# Substitutions in a minibinder against 2-methylcitrate dehydratase

The binder covered a mixed surface on its target, a 2-methylcitrate dehydratase from Bacillaceae. The site combined a helical stretch bearing both charged and hydrophobic side chains, neighbouring loops, and a few strand residues. The 66-residue binder lay against it mainly through its second helix. All structures and binding effects described here were computed rather than measured.

Target sequence: MSYVDFKALVKKINLKPKGVKEIVLEVSDSALKGHLDRLAEMIDEKAEIQIESMVVNYNVTLNAQTNRPLTEYKVNNNGVVEEVKPTFEQLEADLDLPEEKIETKEEKKEIDREHIDAFIAAGLAPQLENFPENFADIVKRKTEGESFSKLASELEISSGTVADLIDDYRKEVAPLAEAWWEWKESQGESKTEEYEPKNEEPVTENEEKEDQDGAA

Starting binder sequence: NLMGIEPDDPNSPAYQELKAAYEAIEREYATASPARRRRLERNFRGLYVLYEMAQKKARRERAARQ

Structure prediction before any mutation:
Amino acid sequence: MSYVDFKALVKKINLKPKGVKEIVLEVSDSALKGHLDRLAEMIDEKAEIQIESMVVNYNVTLNAQTNRPLTEYKVNNNGVVEEVKPTFEQLEADLDLPEEKIETKEEKKEIDREHIDAFIAAGLAPQLENFPENFADIVKRKTEGESFSKLASELEISSGTVADLIDDYRKEVAPLAEAWWEWKESQGESKTEEYEPKNEEPVTENEEKEDQDGAA
Amino acid sequence: NLMGIEPDDPNSPAYQELKAAYEAIEREYATASPARRRRLERNFRGLYVLYEMAQKKARRERAARQ
């Protein structure tokens, strides 16, 4: 059975005569490497197509006066993300302000879906109150290749509902995943600087530079 | 008219939480910001799923005792 999986830009949808729609994807040479022969075999054949967004959009509520998020996060040495309580730093004003409505505004943010999924797969995403038990595992299984229909059957809900819940869960944990991802990136930089001052550009882990001997 | 839902057990915790989420929508939705509306909808959707799962589990357990 022919199967291809690649990343692309959804460029546009063309309207053709007789009710036909044409979906145009732009794909880099590197993304198609090794797949062209299989894709060519599918020309004029029926195929099942799945398209999944590579990004997740979410909203953060900010204090309108300070432009700081109402909820901030810190990451401990084990990668566990914890909410920073605003009580101690909102010192002199907060002790008398808690009942005042704080003016807020919404900021739209975007994060790579892969960053969120890595956070969830690491086992660090929390159980959330309005989600099935161990829902992080459901998301992990989906990212590892289980179908929506299999997961839906197990949960006894529709595939569309599973997809909606996964999207909701990703959006709910997105701020934590962002904090975790930033911490993870800083850990790599710290480790690199503790060793010798990097190897001067000799690709430290250059594993794709073998002879391209037609293994594709 | 609670969303047209007829629970097997109206006193179950899952139903009561779902009912409270519905009432929050009735109380707040018309005047809520777009962000608050999205939050209310996501919360209700999550609790609806949990309610359905709990009710199906209870039905299965009752059937197994027969």

Each variant was made from the parent, meaning the best design up to that point, and compared with it. Substitutions were carried forward only when a variant became the new parent.

## 1. V49F

The binder's V49, which rested against the target's I157 and L165, was replaced by phenylalanine. With V49F engineered in, the target was predicted to find the binder a far looser partner. No reliable bound arrangement emerged, so the ring's contacts could not be read. A plausible explanation was that this hydrophobic patch had room for valine but not for a much larger group.

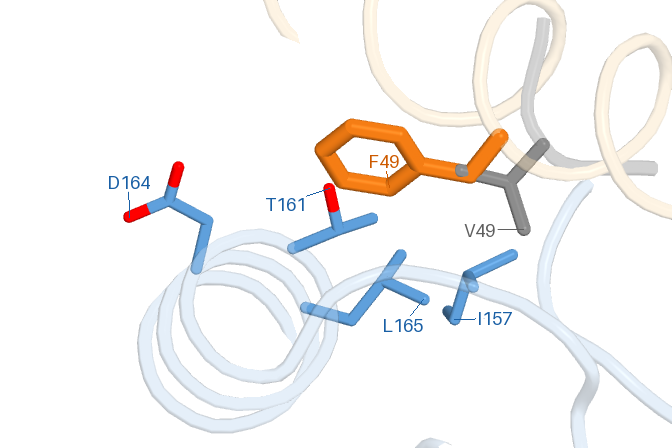
V49F beside the target's I157 and L165, with the old side chain in gray, the new one in orange and target residues in blue. Throughout, dashed lines are the polar contacts of just the one model drawn; the description keeps to bonds found in a majority of the models.

## 2. R42P

Proline replaced R42, a second-helix residue that formed a salt bridge with the target's E172. Carrying R42P, the binder was predicted to bind less readily. It could not be placed on the target with confidence. Proline has neither a positive charge nor a backbone amide hydrogen, so it probably both removed the salt bridge and disturbed the helix.

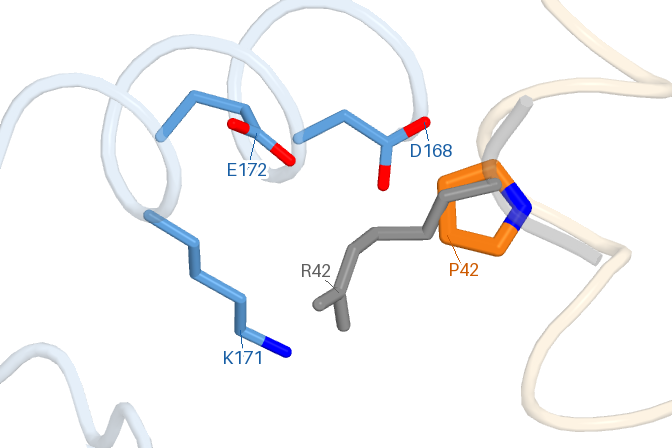
R42P beside the target's D168, K171 and E172.

## 3. R42Y

The same arginine, paired with the target's E172, was changed to tyrosine. Predicted affinity for this variant was lower than for the parent. The ring lay against the target's F131 and E172, but this packing apparently could not replace a charge pair on an acidic part of the surface.

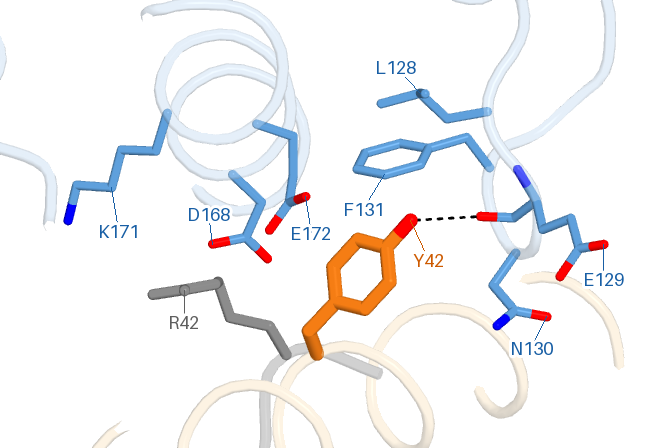
R42Y among target residues including F131, D168, K171 and E172.

## 4. K56R

Arginine replaced the binder's K56, which leaned on the target's E156 and hydrogen-bonded to its backbone. With K56R built in, the target was expected to find the binder a tighter partner, and this variant became the parent. R56 kept those contacts, adding a hydrogen bond to the backbone of the target's L155 and a salt bridge with E156. Its broad guanidinium group probably helped by reaching several oxygen atoms where a target helix gave way to a loop.

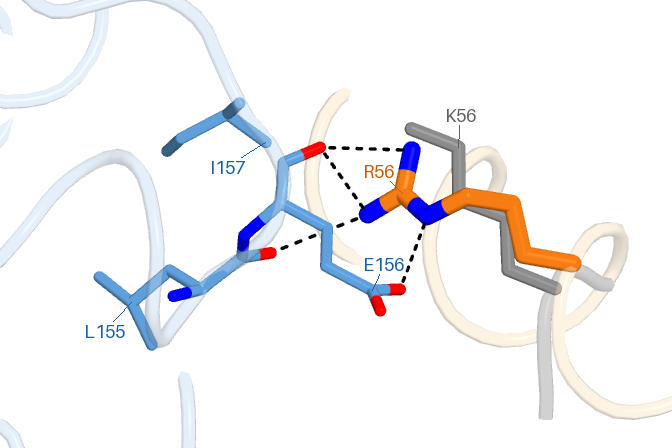
K56R beside the target's L155, E156 and I157.

## 5. R38D

In this parent, R38 formed a salt bridge with the target's E106, and substituting aspartate reversed its charge. Bearing R38D, the binder was predicted to bind far more readily, and it became the parent. D38 paired with the target's K171 instead. The binder's A35 also gained contact with the target's N59, as did R42 with K171. Removing a long, positive side chain from an arginine-rich stretch may have let the helix settle better, so the new salt bridge was not necessarily the cause.

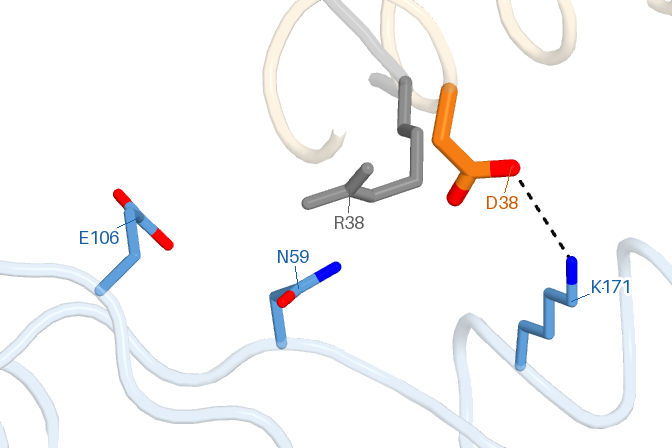
R38D with the target's N59, E106 and K171.

## 6. L50M

Methionine replaced the binder's L50, which sat against N130 and P132 in a target loop. The variant's computed affinity fell below the parent's. M50 kept P132 but lost N130, although elsewhere D38 gained a hydrogen bond to the target's N59 and R42 gained packing against E172. Branched leucine probably fitted the loop better than the more flexible methionine.

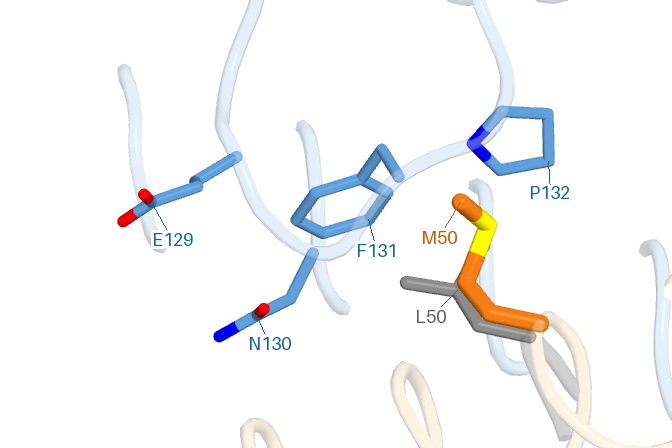
L50M against the target loop from E129 to P132.

## 7. E17R and D38G

Arginine replaced E17, a first-helix residue with no consistent target contact, while glycine replaced D38, the partner of the target's K171. With both engineered in, the target was predicted to find the binder a tighter partner, and both passed into the new parent.

R17 only grazed the target's E129, and G38 made no lasting contact. The binder's S33 and P34 now met the target's E106, and P34 also met N59. Meanwhile A35 lost its packing against the target's E106, N43 its hydrogen bond to N130, and R45 its contact with D164. A more favorable charge near E129 or a reseating of the helix could have helped, but neither substitution was tested alone.

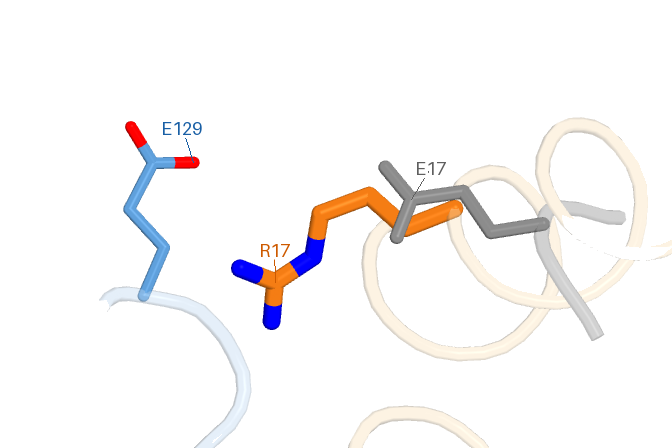
E17R near the target's E129.

## 8. L50A

The binder's L50, now touching the target's N130, F131 and P132, was shortened to alanine. With L50A, the binder was expected to bind less readily. A50 merely brushed F131 and P132, and among other shifts the binder's S33 lost its hold on the target's E106. Together with the methionine result, this suggested that the loop needed both the bulk and the shape of leucine.

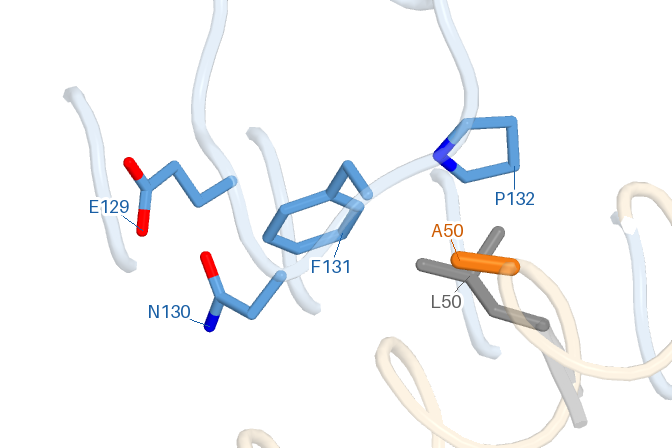
L50A beside the target's N130, F131 and P132.

## 9. P34I

Isoleucine replaced P34, which lay against the target's N59 and E106 at the start of the binder's second helix. Modelled affinity was similar to the parent's, so the substitution was not kept. I34 touched N59 but no longer E106, suggesting that neither the proline ring nor its contact with E106 was essential.

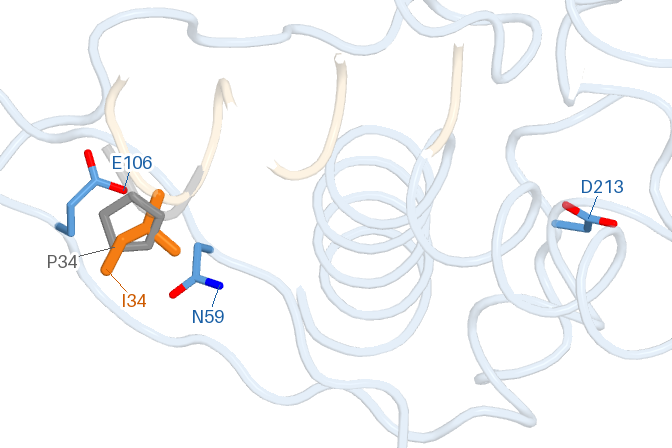
P34I with target residues including N59 and E106.

## 10. R60H

The binder's R60, which formed a salt bridge with the target's E156, was changed to histidine. With R60H built in, the target was predicted to find the binder an essentially unchanged partner. H60 had no persistent contact with the target. The salt bridge apparently contributed little, as is common for charge pairs at an interface's edge, where water competes for both groups.

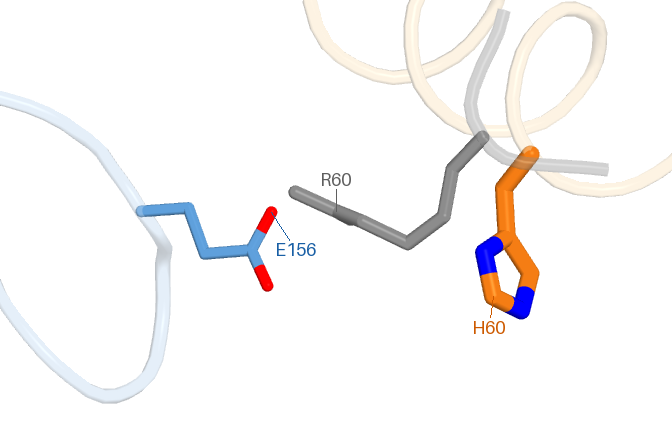
R60H near the target's E156.

## 11. N43D

Aspartate replaced the binder's N43, which only lightly touched the target's N130. Carrying N43D, the binder was predicted to bind less readily. D43 hydrogen-bonded to N130 but also brought a negative charge close to the target's E172. Repulsion likely outweighed that bond and other gains, including a salt bridge from the binder's R39 to E172.

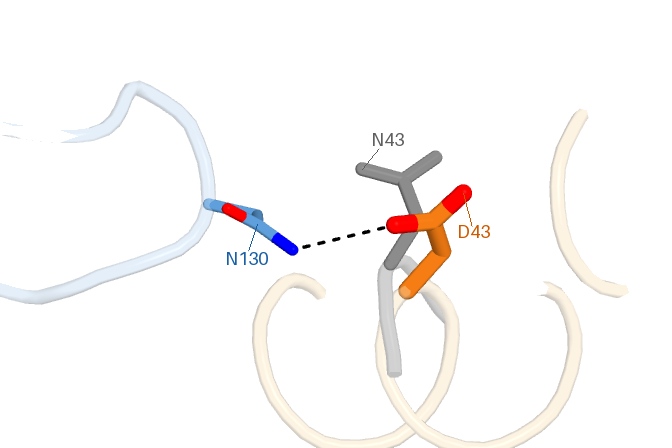
N43D beside the target's N130.

## 12. R42Y

Tyrosine was tried again at position 42, where arginine now lay along the target's D168, K171 and E172 and kept its salt bridge to E172. Against this parent, the variant's predicted affinity was far lower. Y42 touched D168 and K171 but lost E172, which paired with the binder's R39 instead. The penalty exceeded that in variant 3, perhaps because the arginine had become more closely fitted into the interface.

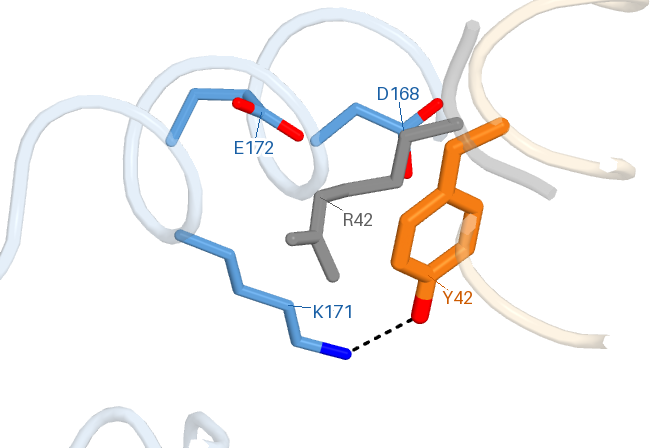
R42Y beside the target's D168, K171 and E172.

## 13. A35G

Glycine replaced the binder's A35, which touched the target's N59 and V60 and hydrogen-bonded through its own backbone to E106. With A35G introduced, the target was expected to hold the binder about as tightly as before. The backbone bond survived, while the alanine's packing disappeared, along with some by the binder's P34 and R42. The methyl group therefore seemed dispensable.

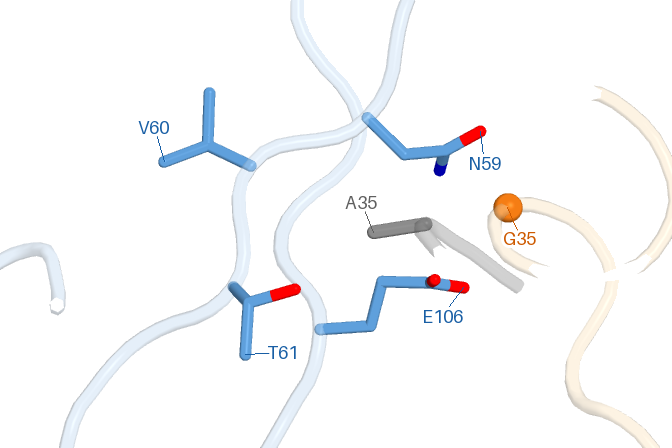
A35G with the target's N59, V60, T61 and E106.

## 14. L47F and V49R

Phenylalanine replaced L47, which rested on the target's N130, and arginine replaced V49, which rested on I157 and L165. Bearing both, the binder was predicted to bind far less readily. F47 touched the target's E129 and N130, whereas R49 left the hydrophobic patch for T161. The binder's P34 also lost its contacts, and A35 its backbone bond. Given variant 1, a large side chain at position 49, this time charged too, was the likelier cause, though L47F could not be cleared.

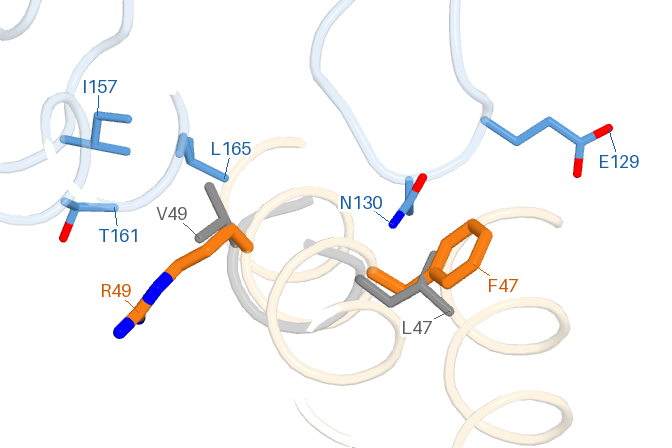
L47F and V49R with the target's E129, N130, I157, T161 and L165.

## 15. R60N

The binder's R60, still paired with the target's E156, was changed to asparagine. Computed affinity stayed close to the parent's. Like histidine, asparagine made no stable contact here, which strengthened the inference that this salt bridge was optional.

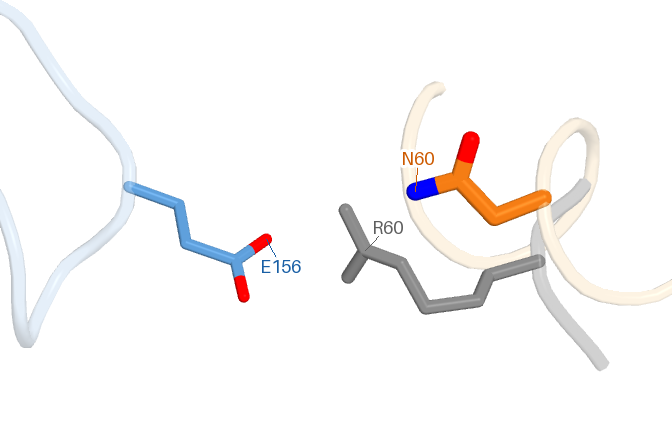
R60N near the target's E156.

## 16. R45K

Lysine replaced the binder's R45, the salt-bridge partner of the target's D168. With R45K engineered in, the target was predicted to find the binder much the same partner. K45 preserved the bridge, although the binder's S33 lost its hydrogen bond to the target's E106. Either positive side chain appeared to serve, but no neutral one was tried.

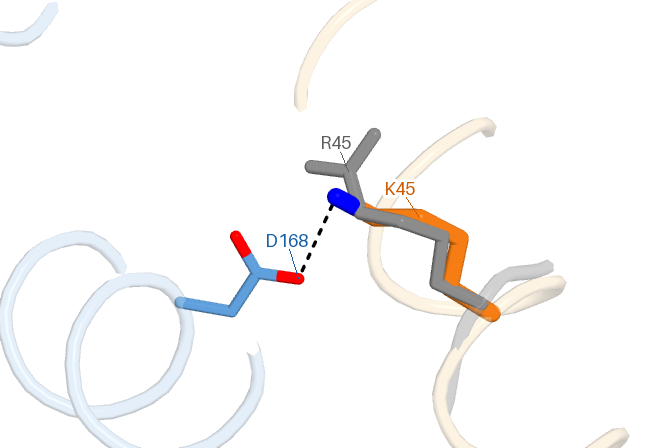
R45K beside the target's D168.

## 17. N43H and R56V

Histidine replaced N43, which skimmed the target's N130, and valine replaced R56, which in this parent hydrogen-bonded to the backbone of the target's E156. Carrying both, the binder was expected to bind about as before, and the parent was retained. H43 lay against the target's E129, V56 scarcely reached E156, and the backbone of the binder's R42 gained a hydrogen bond to N130. Gains near position 43 may have offset a loss at 56, or both effects may have been small.

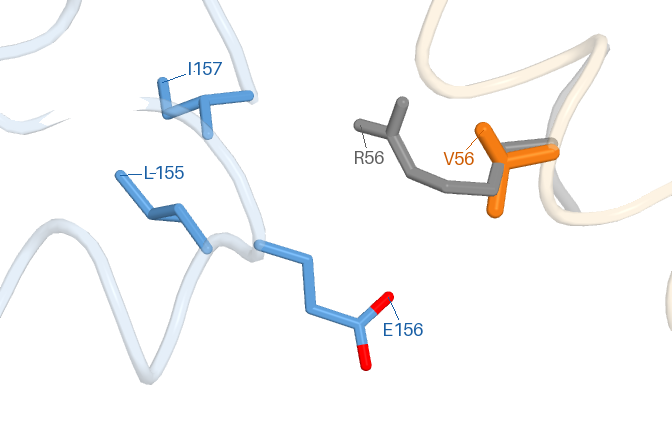
R56V beside the target's L155, E156 and I157.

## The best design

Variant 7 ranked best overall, with predicted binding far better than the start's and a confidently modelled interface. It differed from the start by E17R, R38G (by way of aspartate) and K56R.

Final binder sequence: NLMGIEPDDPNSPAYQRLKAAYEAIEREYATASPARRGRLERNFRGLYVLYEMAQRKARRERAARQ

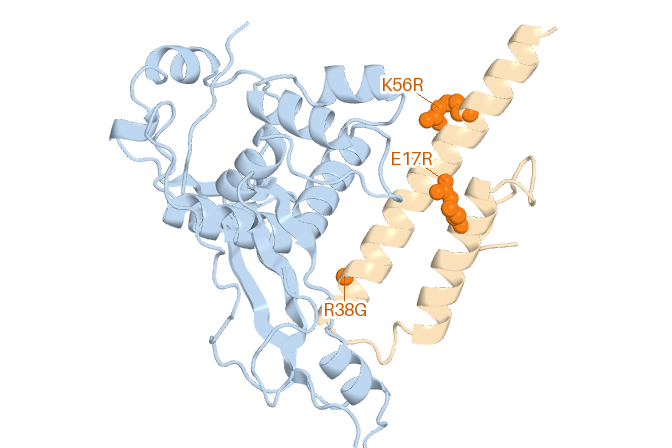
The whole final complex, with the target in pale blue, the binder in pale orange and the side chains that differ from the start as orange spheres.

## What the target wanted from a binder

The predictions favored closely fitted hydrophobic side chains in the middle of the binder's second helix: a compact valine at 49 against the target's I157 and L165, and leucine at 50 against the loop from N130 to P132. The binder's L47 and M53 also touched that loop, though neither was tested alone.

Around this core, they favored arginine at 42 for the target's E172, arginine or lysine at 45 for D168, and arginine over lysine at 56 for the backbone near E156. Position 38 did better without arginine, whether as aspartate or as glycine accompanied by E17R. Positions 34, 35 and 60 tolerated the substitutions tried.

The predictions argued against large side chains at 49, alanine or methionine at 50, proline or tyrosine at 42, and a negative charge at 43, close to the target's E172.